Client: The target is a TRAM domain-containing protein from Mycobacteriaceae.

Target sequence: MRRIQIDLNRRNRAGQTPASYAGPAPQIGESVIAFEPEDGVCVDARVASVQPERCVVALDVDWDSLRDDSLDTAPSRTGKR

Starting minibinder: SIKRAIIRVRDRNNRIVIKIIIEKDENGDFHVRRRDYVRGRVYEKTIFKEPVVRFLIRRIRRRYGESGEYDVDVEIIQ

The predicted pose of the binder on its target:
């Protein structure tokens, strides 16, 4: 399952979470893991839209799935916020 | 539903080292203000989902309360 970095506090006008991706364009309806290294968390999401010319997706996030990220590889520069 | 939360983290000398105030505005967004008394810094953010707020409160209790070095007091107004 692909991991996509997000900002927990960003939302677009439709209330979805925007994010940039690397590699092949995700497909609409694809299940992904959205993660935020600053807070060391991840959450389940689905791709709602794709703008391949900008390498951007909009994600429908399942906020009830929010959890500590077991792959947290970005040690906090200022500790836990 | 949370309307307001106040989190106080105290050290072994009963001094507040972190205070977090979370307040829901009229649009349902949560304004978070964290004061770090050790570093003298204030951090602010807006969170628009209550499950995220509840998760952050639980994480503060875990990270500070389980060590035995801090006392975590959480006041929630609903």
């Amino acid at each position: 399952m692909r991991r996509i970095q997000i900002d927990l506090n960003r939302r677009n006008r439709a209330g979805q979470t925007p994010a940039s991706y690397a590699g092949p364009a995700p497909q609409i309806g694809e299940s992904v893991i959205a993660f935020e290294p600053e807070d060391g968390v991840c959450v389940d999401a689905r791709v709602a839209s794709v703008q391949p010319e900008r390498c951007v997706v909009a994600l429908d996030v399942d906020w009830d799935s929010l959890r500590d990220d077991s792959l947290d590889t970005a040690p906090s520069r200022t500790g836990k916020r | 539903s949370i309307k307001r939360a106040i989190i106080r983290v105290r050290d072994r000398n009963n001094r507040i080292v972190i205070k977090i105030i979370i307040e829901k505005d009229e649009n349902g967004d949560f304004h978070v203000r964290r004061r770090d008394y050790v570093r003298g810094r204030v951090y602010e953010k807006t969170i628009f989902k209550e499950p995220v707020v509840r998760f952050l409160i639980r994480r503060i209790r875990r990270r500070y309360g389980e060590s035995g070095e801090y006392d975590v007091d959480v006041e929630i107004i609903q």

Consultant: All structures and binding effects here come from computation, not measurement.

Client: In the first trial, do the binder mutations Y43R and K45L favour binding or disfavour it?

Consultant: They are predicted to disfavour it. Both sit in the binder's fourth strand, but neither the start nor the variant has a reliable pose on the target, so no contact explains the loss. The start remains the best design so far.

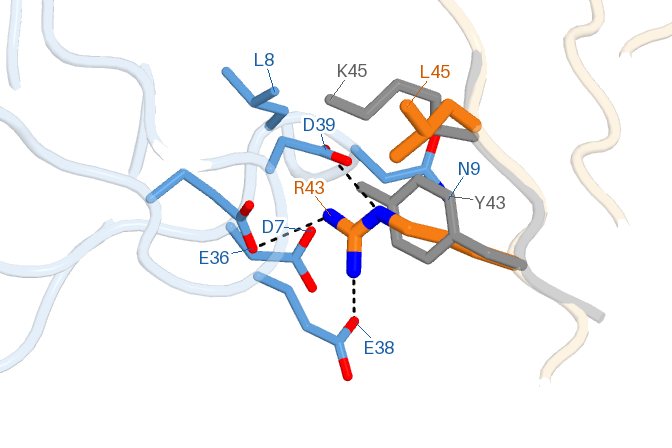
Y43R and K45L near the target's Asn9, Glu36, Glu38 and Asp39, old binder overlaid on the new pose, with old side chains gray, new ones orange and target residues blue. In every panel, a dashed line is a polar contact in that particular model; the text counts only contacts that most of the models share.

Client: Is F55L with R62S an upgrade over the best design so far?

Consultant: No, it's a predicted downgrade. The binder's helix gives up an aromatic ring and a positive charge. Its placement is still uncertain, so the cause is unclear, and we keep the start.

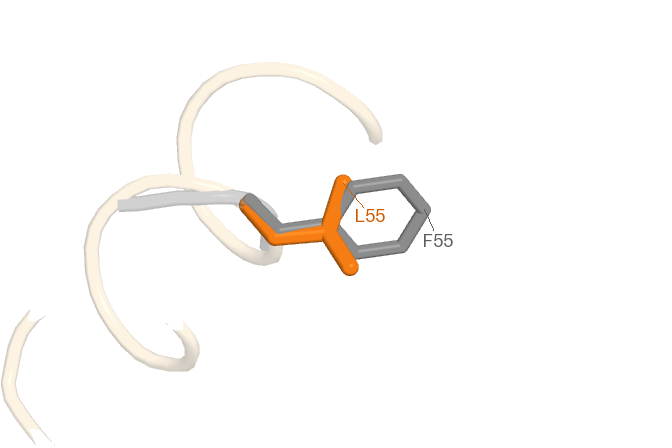
F55L, old binder overlaid on the new pose, with no target residue close enough to draw.

Client: Is the R39T, P51F and F55V variant a gain or a loss?

Consultant: A loss, the model suggests. A binder loop loses a charge, while the helix gains a ring at 51 and loses one at 55. Again there is no dependable pose to interpret, and the start stays.

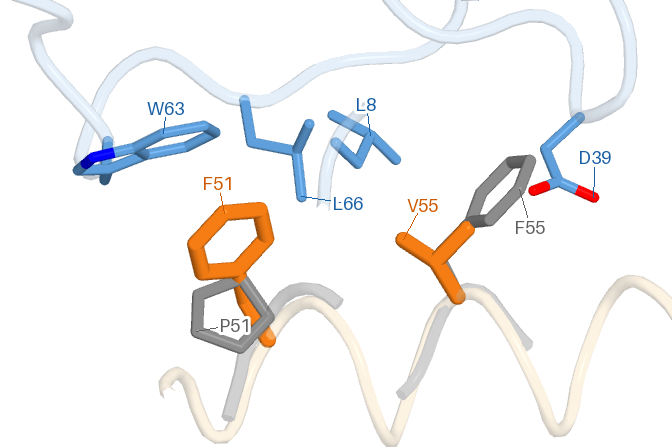
F55V and P51F near the target's Leu8, Asp39, Trp63 and Leu66, old binder overlaid on the new pose.

Client: What happens to affinity when R34M and K49Y are introduced?

Consultant: Predicted affinity rises, and a credible pose appears. The binder's Met34, in the third strand, lies against the target's Lys80. Its loop residue Tyr49 rests on the target's Trp63 and hydrogen-bonds to the backbone of Gly15. Both mutations replace a positive charge with packing surface, and either could be responsible. Both are carried forward.

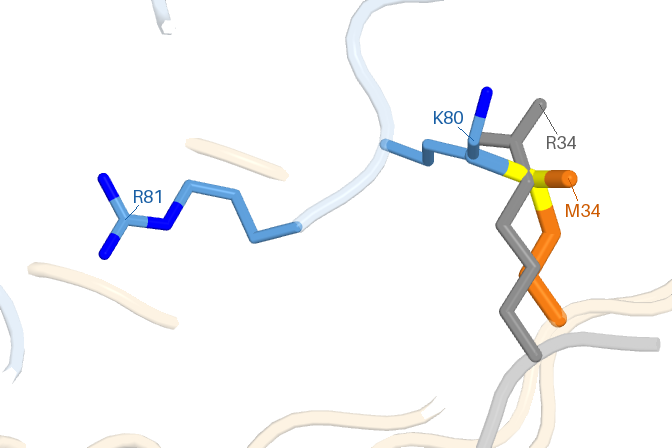
R34M beside the target's Lys80 and Arg81.

Client: Should D29F, Y49W, L56D and R62Y go into affinity maturation?

Consultant: No; together they are predicted to undermine binding severely, leaving no reliable pose. The binder's Asp29 and Arg62 had formed salt bridges with the target's Arg11 and Asp68, respectively, which aromatic rings cannot replace. Binder Trp49 lacks tyrosine's hydroxyl, and Asp56 puts a charge where leucine grazed the target's tail. The blame cannot be divided.

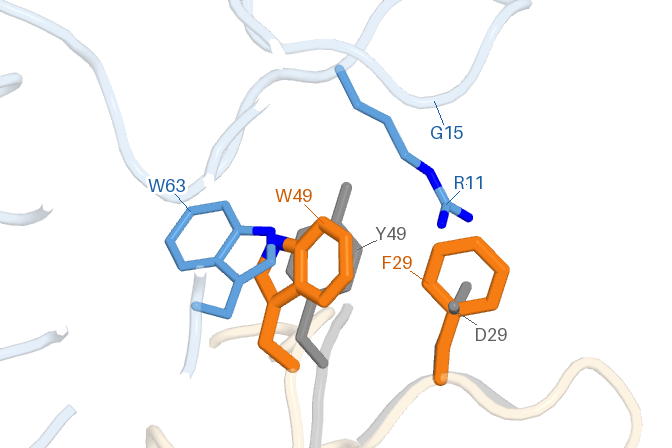
Y49W and D29F near the target's Arg11, Gly15 and Trp63, with the variant overlaid on the earlier pose.

Client: Do I18L and L56F favour binding or disfavour it?

Consultant: They favour it in the prediction, and the pose shifts. In the binder's helix, Leu56 only brushed the target's Lys80 and Arg81, whereas Phe56 packs against Leu8 and Asp39. Binder position 18, in the second strand, makes no lasting contact either way. The larger ring is the likelier cause, though it isn't tested alone. This becomes the best design so far.

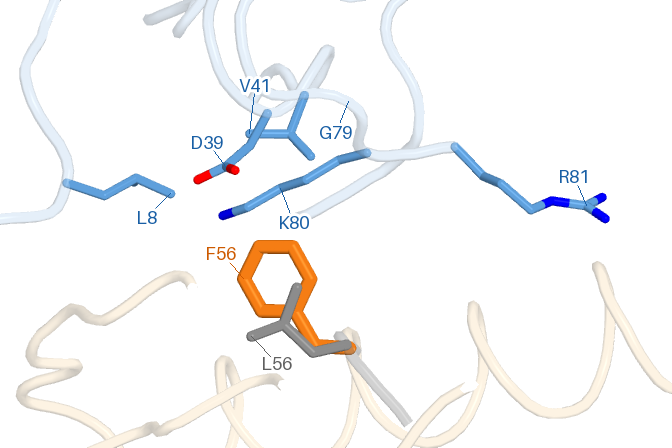
L56F among the target's Leu8, Asp39, Val41, Lys80 and Arg81.

Client: Is K45W with Y49I an upgrade on that?

Consultant: No, it's a steep predicted downgrade, with no trustworthy pose. Tryptophan cannot keep the salt bridge from the binder's Lys45 to the target's Asp39. Isoleucine removes the binder tyrosine that met the target's Trp63 and Gly15. Either loss, or a poor fit of the new shapes, might explain it.

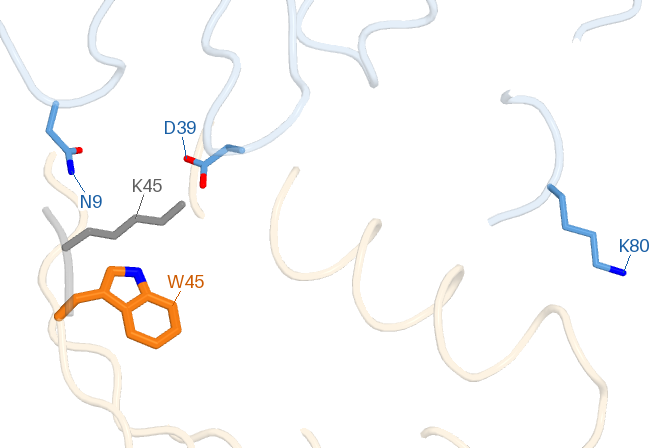
K45W near the target's Asn9, Asp39 and Lys80.

Client: Would you call R59M with R62Y a gain or a loss?

Consultant: A large loss, as modelled, and the pose becomes uncertain. Both arginines of the binder's helix had paired with the target's Asp68, and Arg59 also hydrogen-bonded to the backbone of Asp39 and Gly40. Removing both charges probably leaves that acidic site poorly matched.

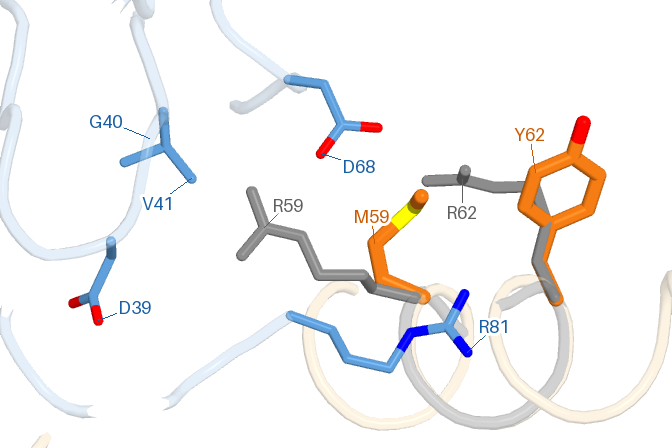
R59M and R62Y near the target's Asp39, Gly40 and Asp68, with the variant overlaid on the earlier pose.

Client: What happens to affinity with D29E, F48Y, F55Y and R63W?

Consultant: Predicted affinity falls sharply, with no convincing pose. The binder's Phe48 had packed along the target's Asn9, Arg10 and Arg11, and its Phe55 against Val41, Leu66 and Arg67. Added hydroxyls may fit badly there. The binder also loses Arg63, which engaged the target's Asp68 and Arg81 backbone, and lengthens the acid that paired with Arg11. No single culprit emerges.

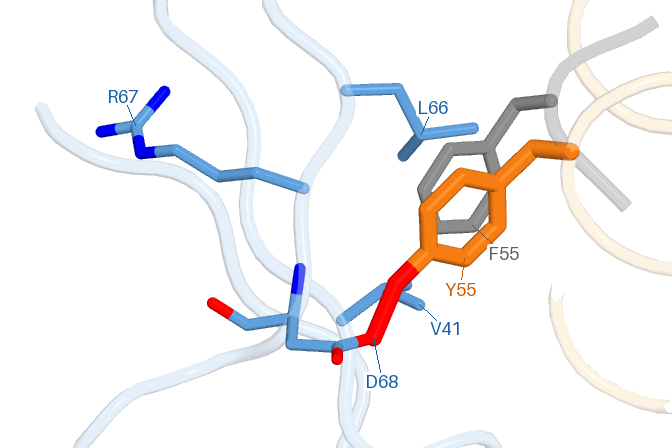
F55Y beside the target's Val41, Leu66, Arg67 and Asp68.

Client: Should F48P, Y49F and R63H go into affinity maturation?

Consultant: No; they are expected to weaken binding greatly, and no reliable pose remains. In the binder's loop, Pro48 removes the ring lying along the target's Asn9 to Arg11 and constrains the backbone, while Phe49 drops the hydroxyl that probably bonded to Gly15. Binder His63, shorter and mostly neutral, is a poor substitute for arginine opposite the target's Asp68. All could contribute.

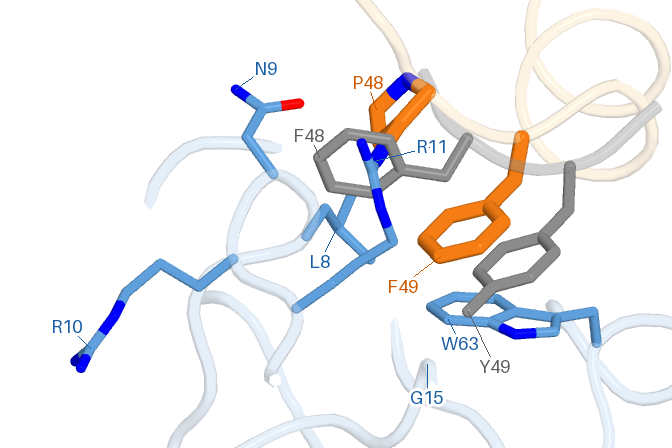
F48P and Y49F near the target's Asn9, Arg10, Arg11, Gly15 and Trp63.

Client: Do M34R, Y43R and P51K favour binding or disfavour it?

Consultant: They favour it, by the prediction. The binder's Pro51 packed on the target's Trp63; Lys51 keeps that and adds a salt bridge to Asp64. Binder Met34 had drifted out of contact, and the restored arginine packs against the target's Lys80 and Arg81, hydrogen-bonding to their backbone. Binder Arg43 just grazes the target's Glu38, as tyrosine did Gly79.

Elsewhere, binder Thr46 gains a backbone hydrogen bond to the target's Asn9, and binder Arg59 loses its bond to Gly40. The new polar contacts plausibly outweigh that, and all three mutations are kept.

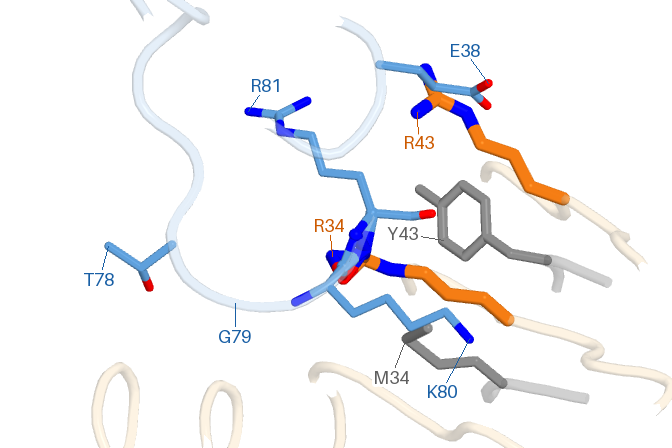
M34R and Y43R near the target's Glu38, Gly79, Lys80 and Arg81.

Client: Is L18V, Y49H and I60Y an upgrade over the best design so far?

Consultant: No, it's a computed downgrade. The binder's His49 still rests on the target's Trp63, Val18 stays out of contact, and Tyr60 only skims the target's Lys80. Binder Lys51 moves from the target's Trp63 toward Asp64, Arg34 stops packing on Arg81, and Lys45 gains a bridge to Glu38. These mixed changes don't clearly explain the loss.

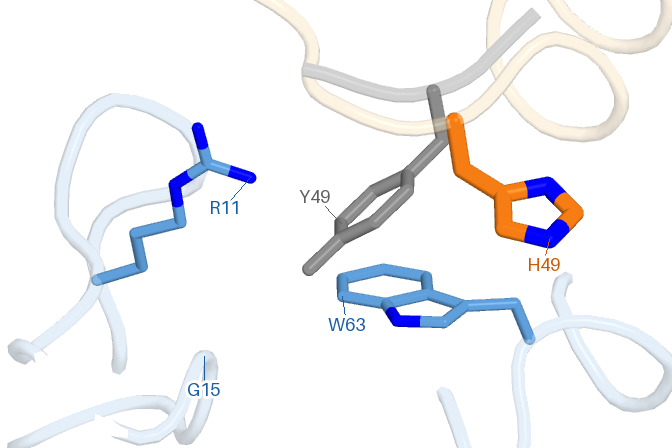
Y49H near the target's Arg11, Gly15 and Trp63.

Client: Is V38R with K51P a gain or a loss?

Consultant: The model points to a loss. Binder position 38, in a loop, makes no stable contact before or after. Proline at 51 gives up lysine's packing on the target's Trp63 and its salt bridge to Asp64, which probably matters more than binder Arg59 regaining its bond to Gly40. Lys51 stays.

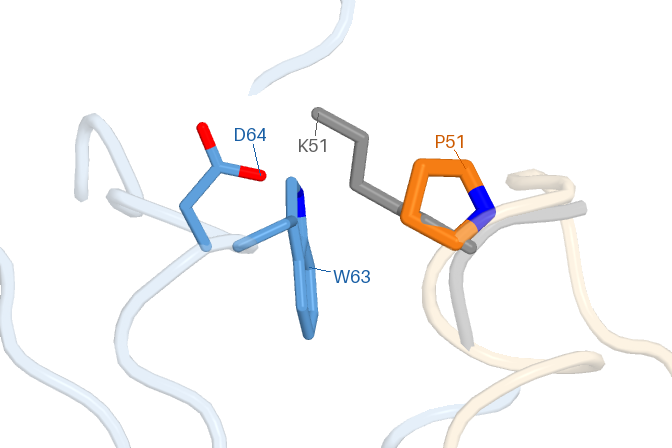
K51P beside the target's Trp63 and Asp64.

Client: What happens to affinity with L18Y, R39K, V52N and R62H?

Consultant: Modelled affinity plunges, and the pose is no longer dependable. The binder's Val52 sat against the target's Trp63 and Leu66, a greasy patch ill suited to asparagine, and binder Arg62 bridged to the target's Asp68. Those losses are the likelier causes, since binder positions 18 and 39 had no steady contacts, though tyrosine could disturb the fold.

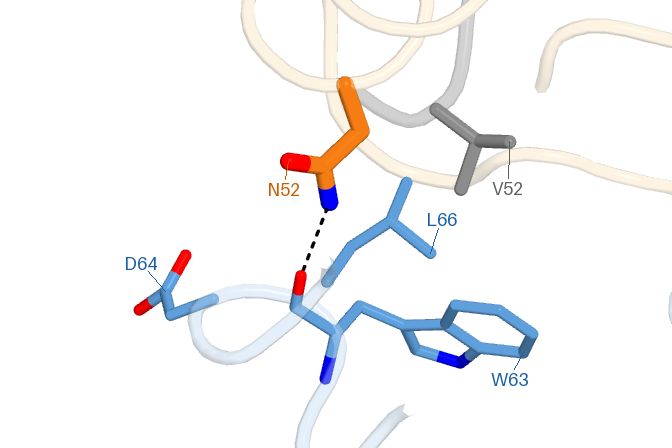
V52N near the target's Trp63, Asp64 and Leu66.

Client: Should K45L and Y49E go into affinity maturation?

Consultant: They're optional; predicted binding is about unchanged. The binder's Leu45 still packs on the target's Asn9 but loses the bridge to Asp39, and Glu49 touches Trp63 as tyrosine did. The pose shifts, letting binder Arg34 pair with the target's Asp39 and binder Arg43 with Glu36, which may compensate. The best design so far stands.

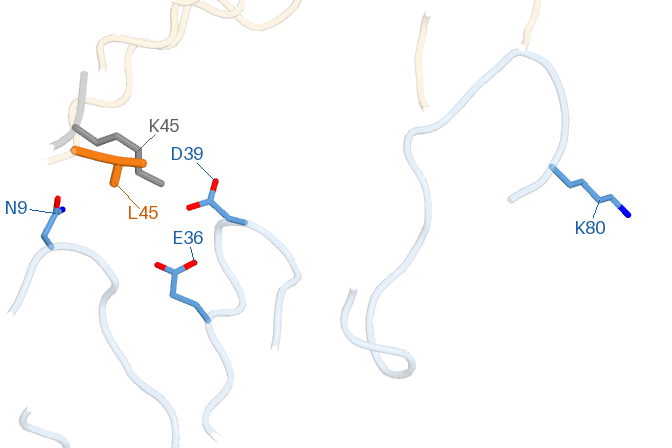
K45L near the target's Asn9, Glu36, Asp39 and Lys80.

Client: Do V32I and R59Q favour binding or disfavour it?

Consultant: Neither, the prediction suggests. The binder's Gln59 keeps the hydrogen bond to the target's Asp39 backbone and replaces the Asp68 salt bridge with a hydrogen bond. Binder position 32 remains out of contact, while Lys45, Ile47 and Arg63 gain contacts with the target's Glu38, Leu8 and Asp39, respectively. A neutral hydrogen-bond donor seems adequate at 59, but neither mutation is adopted.

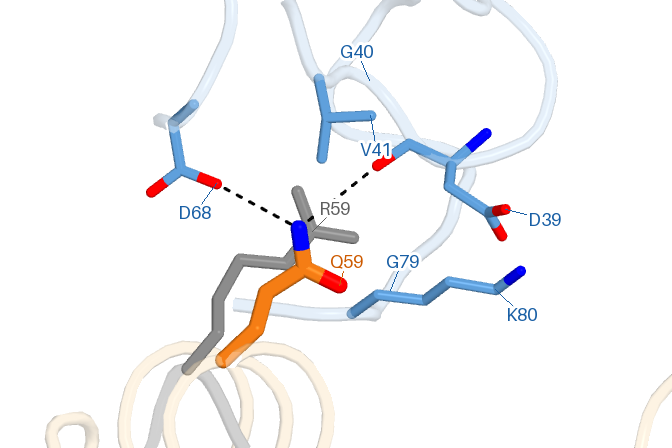
R59Q near the target's Asp39, Gly40 and Asp68.

Client: Is N14G, D29N, Y49E and I60T an upgrade over the best design so far?

Consultant: Yes, it's a predicted upgrade, though the contacts don't show clearly why. The binder's Asn29 gives up the bridge to the target's Arg11, Glu49 keeps touching Trp63, and positions 14 and 60 stay out of contact. Binder Lys45 gains a bridge to the target's Glu38, and Lys51 moves from Trp63 toward Asp64, but both changes also accompanied a loss earlier. All four mutations are kept.

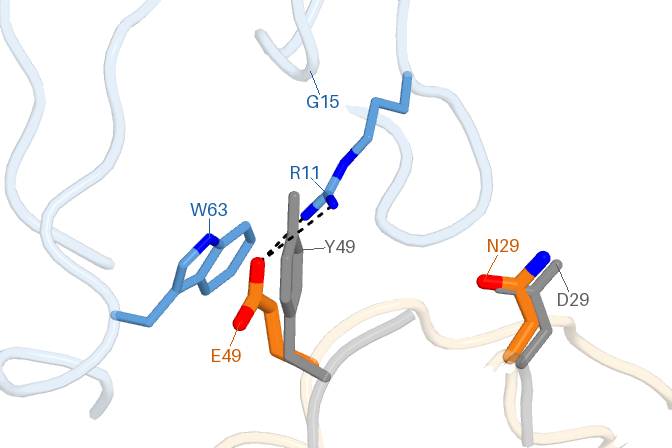
Y49E and D29N near the target's Arg11, Gly15 and Trp63.

Client: Which design is best overall?

Consultant: That one, with a confident modelled interface and far better predicted binding than the start.

Final sequence: SIKRAIIRVRDRNGRIVLKIIIEKDENGNFHVRRRDYVRGRVREKTIFEEKVVRFFIRRTRRRYGESGEYDVDVEIIQ

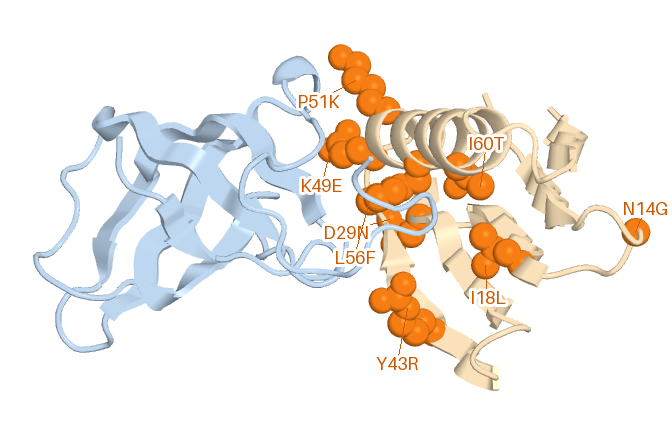
The final complex, target pale blue and binder pale orange, with side chains that differ from the start as orange spheres.

Client: What does this target want from a binder?

Consultant: The predictions favour nonpolar packing flanked by positive charge. The binder's Ile47, Val52, Phe55 and Phe56 cover the target's Leu8, Val41, Trp63 and Leu66, while its Phe48 lies along Asn9 to Arg11. Binder Arg43 and Lys45 face the target's acidic Glu36, Glu38 and Asp39; Lys51 pairs with Asp64; and Arg59, Arg62 and Arg63 surround Asp68.

Binder position 49 accepts tyrosine or glutamate against the target's Trp63, glutamine can serve at 59, and the bridge from 29 seems dispensable. More positive charge is not welcome everywhere, since the binder's Arg34 and Arg39 end up near the target's Arg77.

The predictions argue against polar replacements at binder positions 52, 55 and 56, replacing Phe48, returning to proline at 51, or removing the arginines at 62 and 63. Each was tried alongside other mutations, so these cautions remain inferences.